Designing a minibinder for a phosphopantetheine-binding protein

The target is a phosphopantetheine-binding protein from Angelakisella massiliensis.

Target sequence: MNPTADHRVMLEDICAIAARVCQAPEVAGQPDRNLYEDQLMDSLAFLQLLYTLEDRYGVEIYPTRLCQEDFASPRHIAALVERLRCQG

Starting binder: PSKRERVEEAVEELKQNLIEAHPEEPEAVEEGVKILEEIGELIIEGKTEEAKEVVREADKKFPSGPFGEVLMVPKVSLLMLAHEIELEERANQ

Predicted structure:
Amino acid sequence: MNPTADHRVMLEDICAIAARVCQAPEVAGQPDRNLYEDQLMDSLAFLQLLYTLEDRYGVEIYPTRLCQEDFASPRHIAALVERLRCQG
Amino acid sequence: PSKRERVEEAVEELKQNLIEAHPEEPEAVEEGVKILEEIGELIIEGKTEEAKEVVREADKKFPSGPFGEVLMVPKVSLLMLAHEIELEERANQ
């Protein structure tokens, strides 16, 4: 079984997750929204994002191994998740 | 290693990463280092909710922008470590 066979579905899912943790419903339709420019994602929202991604996609995320671009937008976050699932 | 040793080692590593990431902003780095030390001590004392308040206050001082985004990672890393330690302590009860 390959739960990420359709990357479009994962991107929509990640947009919804980002919208929820940032408490910004508009993000659900904005895969390229920069989550930092409008202060949408603070540190505790980021923490909840990481735990949600780990739980939902079965990945382990080490924040110190990320760069800013890895979580700049829902699309970047989706790319990060795909990279982690491929183990590198 | 003890809880104190684990947290102190993590704080020291995170401080060095922050210093290396922004050699051109020594005053901001010094303030960030103090924030990480404060968070670490609160975690060692088992005061995780107070550590989260320090994180929230630091977010206000360093909002969005390159340095604010860089400081986010070490703060979150310490809160994740605190959670891991709490789970281990409950498992040993």
């Amino acid at each position: 079984m390959n739960p990420t066979a359709d990357h479009r579905v994962m991107l929509e899912d990640i947009c919804a997750i980002a919208a929820r943790v940032c408490q910004a419903p508009e993000v659900a339709g904005q895969p390229d929204r920069n989550l930092y420019e409008d202060q949408l994602m603070d540190s505790l929202a980021f923490l909840q994002l990481l735990y949600t991604l780990e739980d939902r996609y079965g990945v382990e995320i080490y924040p110190t191994r990320l760069c800013q671009e890895d979580f700049a937008s829902p699309r970047h976050i989706a790319a990060l998740v795909e990279r982690l699932r491929c183990q590198g | 290693p003890s809880k104190r040793e684990r947290v102190e080692e993590a704080v020291e590593e995170l401080k060095q990463n922050l210093i290396e990431a922004h050699p051109e902003e020594p005053e901001a780095v010094e303030e960030g280092v103090k924030i990480l030390e404060e968070i670490g001590e609160l975690i060692i004392e088992g005061k995780t909710e107070e550590a989260k308040e320090v994180v929230r206050e630091a977010d206000k001082k360093f909002p969005s922008g390159p340095f604010g985004e860089v400081l986010m990672v070490p703060k979150v890393s310490l809160l994740m470590l605190a959670h891991e330690i709490e789970l281990e302590e409950r498992a040993n009860q």

All structures and binding effects here are computed predictions, not laboratory measurements.

1. Problem: On binder helix 4, Val76 rests against target Ser43, Phe46 and Leu47, and Met80 against target Leu47, Tyr51 and Pro63. What does V76A/M80R do? Solution: It is a far poorer predicted binder than the start, which remains the current lead. Ala76 reaches only Phe46. Arg80 keeps Tyr51, forms a salt bridge with target Glu54 and hydrogen-bonds to the target's Ile61 backbone. These polar gains probably cannot repay the lost hydrophobic packing.

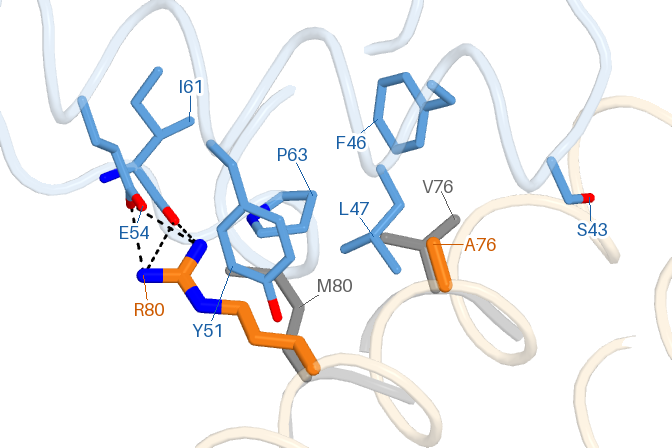
V76A/M80R near target Phe46, Leu47, Tyr51 and Glu54, with old side chains gray, new ones orange and target residues blue. Dashes in these pictures mark polar contacts in a single prediction; the discussion ignores those that don't recur across predictions.

2. Problem: How does V76Y alone fare, replacing the binder valine that meets target Ser43, Phe46 and Leu47? Solution: The predicted effect is strongly negative, and no reliable complex emerges. Tyrosine is probably too large for this spot.

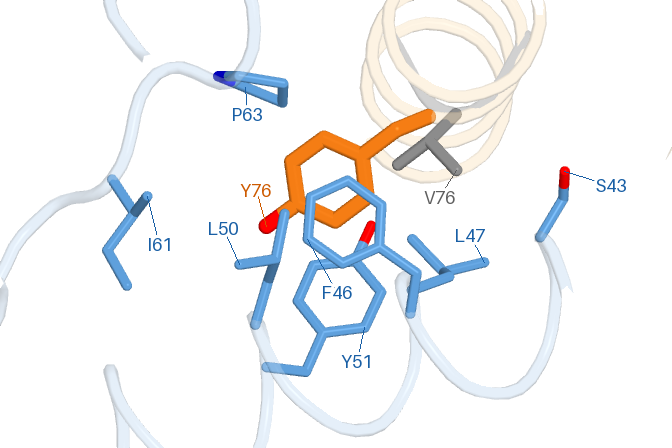
V76Y, overlaid on the earlier design's pose, near target Ser43, Phe46 and Leu47.

3. Problem: Binder Leu14, on helix 1, grazes target Thr64. Binder Asp59, on helix 3, lies near the like-charged target Asp42 and hydrogen-bonds to the side chain and backbone of target Ser43. What follows from L14I/D59S? Solution: The variant is far inferior by the score and cannot be placed with confidence. Serine may be too short to hold Ser43, though Ile14 could also contribute.

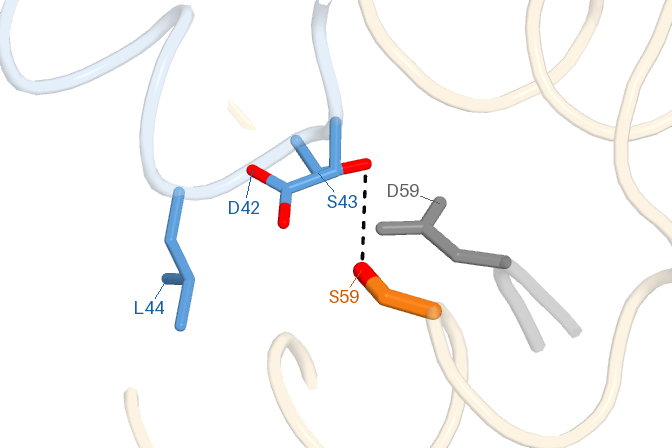
D59S beside target Asp42, Ser43 and Leu44.

4. Problem: Binder Lys52, on helix 3, brushes target Leu44, while Glu69, on helix 4, lies against target Tyr36 and hydrogen-bonds to target Gln68. Does K52R/E69D matter? Solution: The pair is predicted to be harmless but no real gain, so it is not kept. Arg52 only skims target Leu44 and Leu47, and Asp69 keeps the Gln68 bond while leaving Tyr36. Glutamate's contact with that ring apparently adds little.

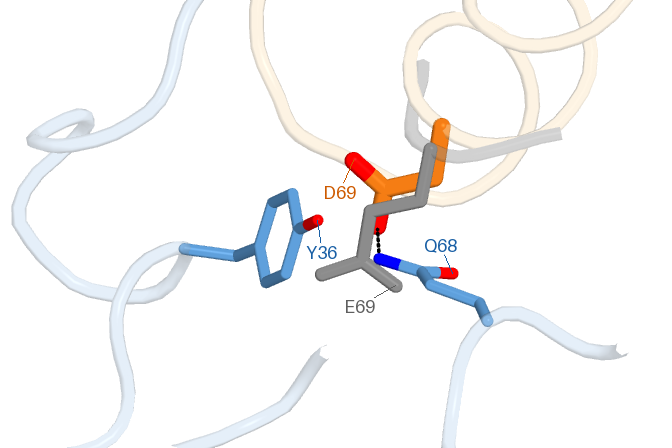
E69D with target Tyr36 and Gln68.

5. Problem: Binder Asn17, on helix 1, has no lasting target contact, and His83, on helix 4, leans on target Tyr51. What about N17L/H83R? Solution: The modelled interface improves, and this variant becomes the current lead. Leu17 packs against target Thr64, and Arg83 stays on Tyr51. The added nonpolar contact may help, as may arginine's flat, charged end near an aromatic ring, but their shares cannot be separated.

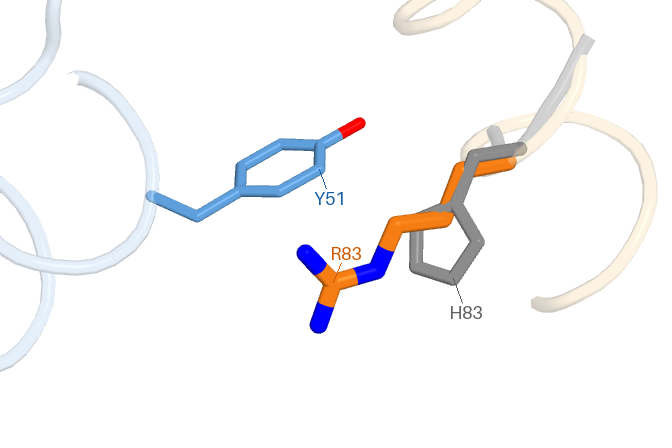
H83R beside target Tyr51.

6. Problem: With binder Arg83 lying against target Tyr51, what is the effect of R83L? Solution: The mutation is predicted to be harmful, so arginine stays. Leucine also touches Tyr51, leaving the difference unexplained by contacts. Arginine's length or charge may matter.

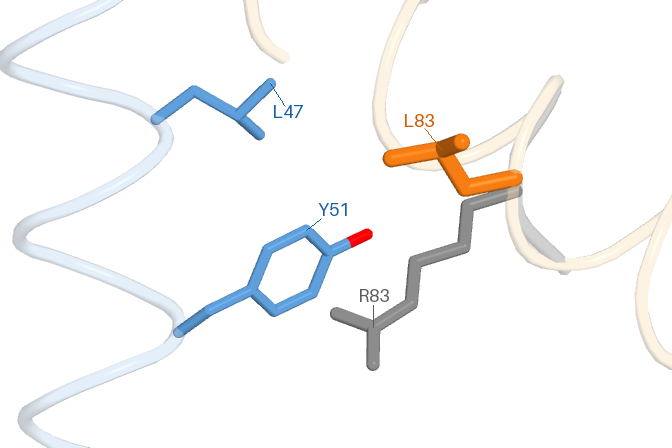
R83L near target Leu47 and Tyr51.

7. Problem: On binder helix 4, Glu69 contacts target Tyr36 and Gln68, and Val73 contacts target Pro63 and Thr64. How does E69S/V73D compare with the current lead? Solution: It is far inferior by the score, with no trustworthy binding arrangement. Burying aspartate against proline is probably costly, and serine offers little surface to Tyr36.

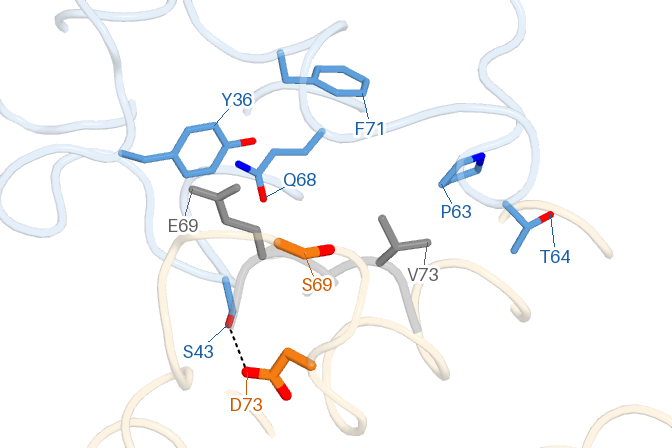
E69S/V73D among target Tyr36, Pro63, Thr64 and Gln68.

8. Problem: Binder Val55, on helix 3, lightly touches target Ser43 and Leu44. Ser64, in a binder loop, nestles against target Tyr36 and Gln39 and hydrogen-bonds to the Tyr36 backbone. What happens with V55F/S64R? Solution: The modelled interface deteriorates sharply. Phe55 packs on Ser43 and Leu44, but Arg64 loses Tyr36 and only grazes target Gln39 and Asp42. Binder Asp59 also loses its bond to the Ser43 backbone. The bulkier residues may push this region apart, outweighing a new salt bridge from binder Arg83 to target Asp55.

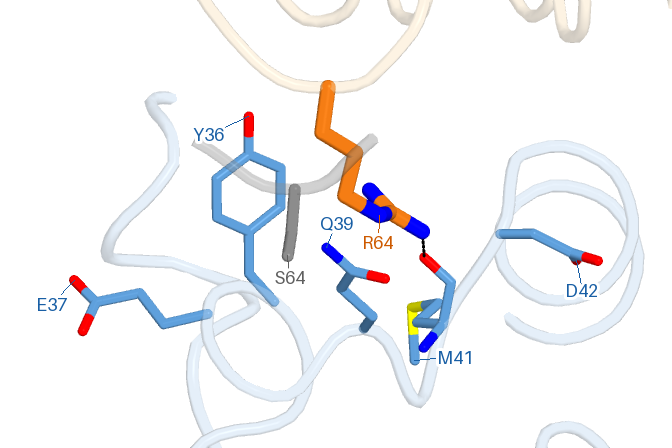
S64R near target Tyr36, Gln39 and Asp42.

9. Problem: Binder Asp59 bonds to target Ser43 beside target Asp42, and Ser77, on helix 4, just reaches target Pro63 and Thr64. What comes of D59N/S77V? Solution: This is a much poorer predicted binder, and its position on the target is uncertain. Asparagine removes the like-charge pairing but may accept Ser43's hydrogen bonds less well than a carboxylate. Val77 could share the blame.

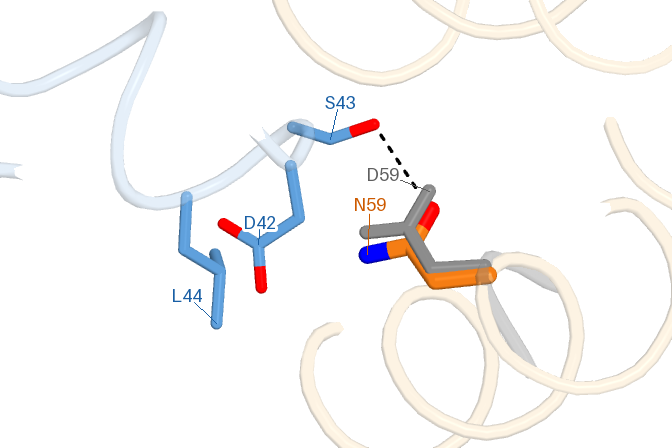
D59N next to target Asp42, Ser43 and Leu44.

10. Problem: Binder Glu69 sits against target Tyr36 and Gln68. How does E69W fare? Solution: The predicted effect is positive, making this the current lead. Trp69 packs against target Tyr36, Phe46, Gln68 and Phe71, and the backbones of binder residues 69 and 65 hydrogen-bond to Tyr36. The broad indole ring probably fills an aromatic pocket that glutamate left largely empty.

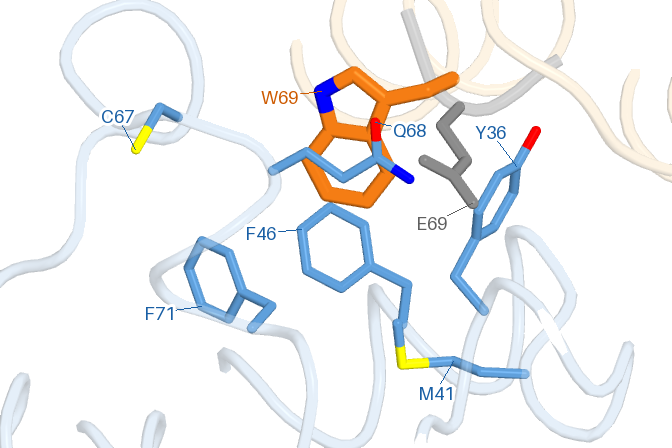
E69W among target Tyr36, Phe46, Gln68 and Phe71.

11. Problem: On binder helix 4, Gly68 makes slight contact with target Tyr36, and Val76 covers target Ser43, Phe46 and Leu47. What does G68F/V76H do? Solution: It is predicted to be very harmful, and no dependable complex forms in the model. Histidine, like tyrosine, may be too bulky and polar at 76, while Phe68 may crowd Tyr36.

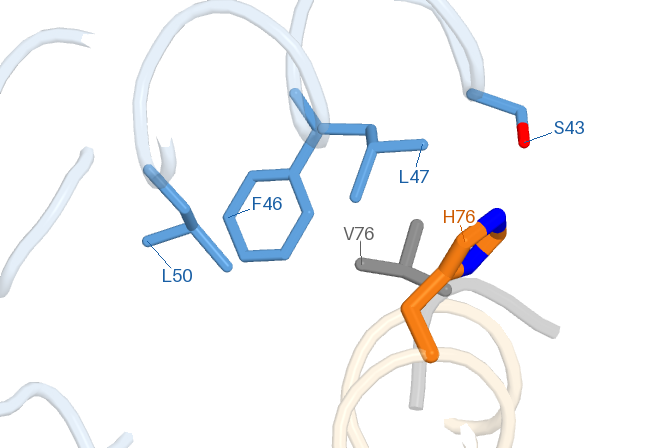
V76H facing target Ser43, Phe46 and Leu47.

12. Problem: Binder Ser77 skims target Pro63 and Thr64, and binder Arg83 rests on target Tyr51. What is the result of S77W/R83W? Solution: The variant is inferior by the score. Trp77 packs on Pro63 and Thr64 and Trp83 on Tyr51, but binder Leu17 loses Thr64, and binder Met80 loses a contact with target Leu50. Trp77 may displace its neighbours, and giving up arginine may again be costly.

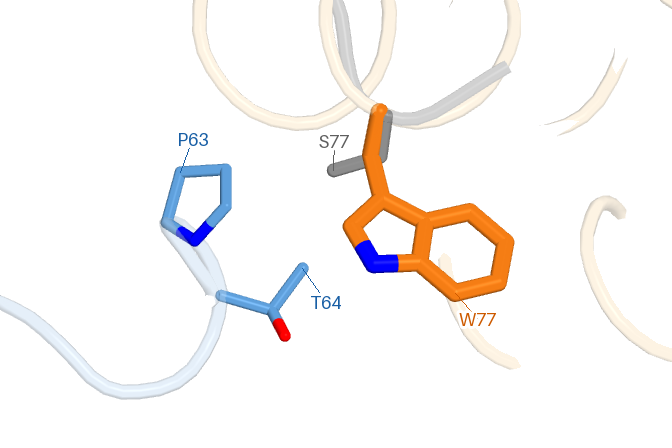
S77W beside target Pro63 and Thr64.

13. Problem: Binder Asp59 hydrogen-bonds to target Ser43, while binder Ser77 hardly meets target Pro63 and Thr64. How about D59Q/S77D? Solution: The predicted effect is strongly negative. Asp77 gains a hydrogen bond to Thr64, but Gln59 touches Ser43 without bonding, and binder Trp69 and Met72 loosen their hold on target Tyr36. Every replacement of Asp59 accompanies a large drop, suggesting that its bonds outweigh repulsion from target Asp42, although none is tested alone.

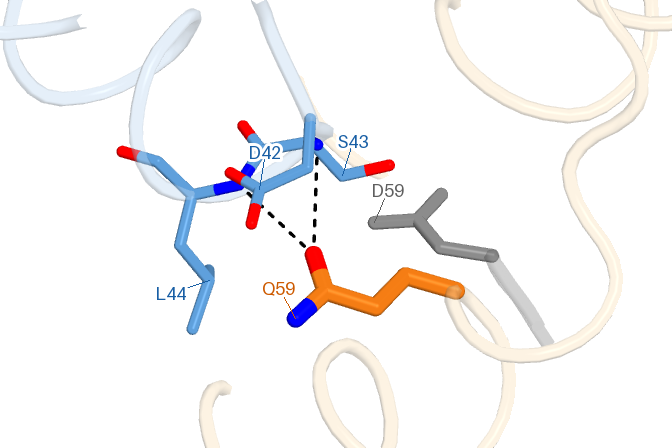
D59Q near target Asp42, Ser43 and Leu44.

14. Problem: In the current lead, the binder's loop residue Ser64 contacts target Gln39, and Pro74, on helix 4, has no steady target partner. What does S64T/P74N bring? Solution: It is a better predicted binder and takes over as the current lead. Binder Thr64 packs against target Glu37 and Gln39, and its backbone hydrogen-bonds to target Tyr36. Asn74 only brushes the target's Thr64. Threonine may seat the loop better, removing proline may relax the helix, or both.

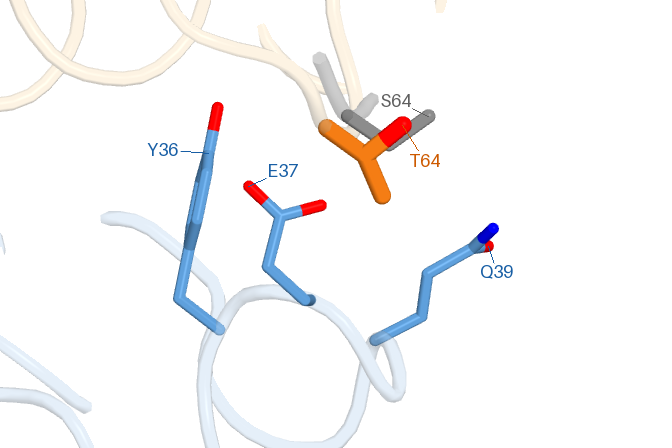
S64T with target Tyr36, Glu37 and Gln39.

15. Problem: The backbone of Gly65, in the binder loop, hydrogen-bonds to target Tyr36, and Lys75, on helix 4, bonds to target Ser43. What follows from G65E/K75W? Solution: The modelled interface deteriorates. Both bonds vanish, leaving only glancing contacts, and binder Thr64 loses its backbone bond to Tyr36. The loop may need glycine's flexibility, and tryptophan seems a poor substitute for lysine's amine.

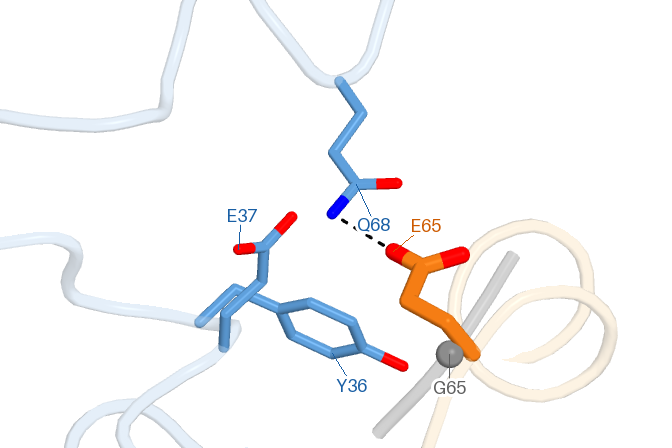
G65E near target Tyr36, Glu37 and Gln68.

16. Problem: Binder Trp69 contacts target Tyr36, Phe46, Gln68 and Phe71, and binder Val76 meets target Ser43, Phe46 and Leu47. How does W69S/V76T compare? Solution: It is far inferior by the score and is set aside. Ser69 merely hydrogen-bonds to Gln68, while Thr76 keeps Phe46 and Leu47 but loses Ser43. Emptying the aromatic pocket is a likely cause, and a hydroxyl on the hydrophobic patch may add to it.

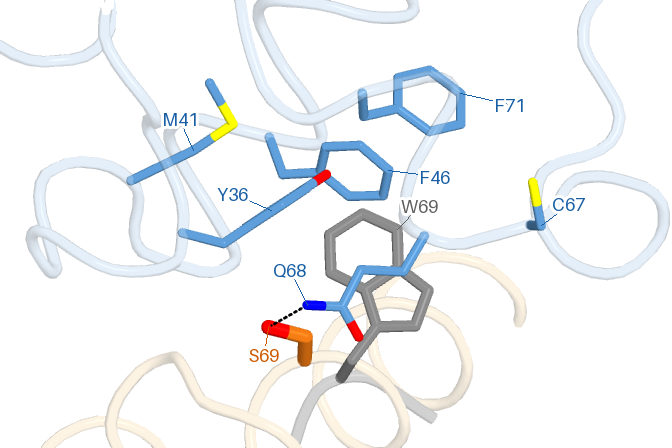
W69S among target Tyr36, Phe46, Gln68 and Phe71.

The best design is variant 14, carrying N17L/S64T/E69W/P74N/H83R. It is a far better predicted binder than the start, and its interface is modelled with confidence.

Final binder: PSKRERVEEAVEELKQLLIEAHPEEPEAVEEGVKILEEIGELIIEGKTEEAKEVVREADKKFPTGPFGWVLMVNKVSLLMLAREIELEERANQ

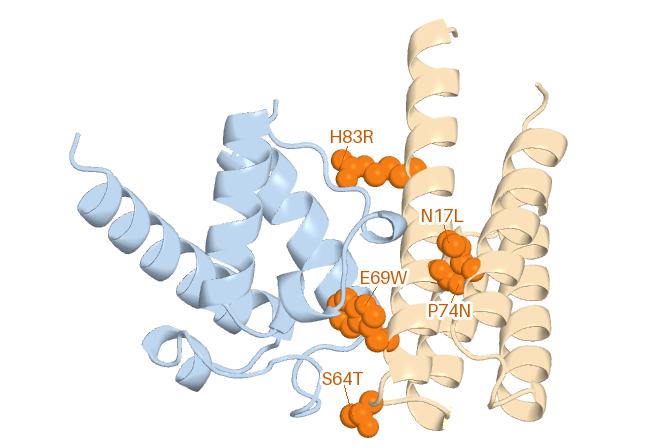
The final complex, with the target pale blue, the binder pale orange and side chains that differ from the start as orange spheres.

For this target, the predictions favor a largely hydrophobic face on binder helix 4. Position 69 prefers a large aromatic residue, with tryptophan meeting target Tyr36, Phe46 and Phe71, and position 76 suits compact, nonpolar valine against target Phe46 and Leu47. Binder Met72, Val73, Leu79 and Met80 extend this face, and Leu17 adds contact with target Thr64.

Around it, the predictions favor binder Asp59 and Lys75 bonding to target Ser43, small loop residues such as Thr64 and Gly65 offering their backbones to target Tyr36, and Arg83 against target Tyr51. They disfavor large rings at binder position 76, charges at 73 or 80, bulk in the loop, and the loss of Asp59 or Arg83, although most of these warnings rest on paired mutations.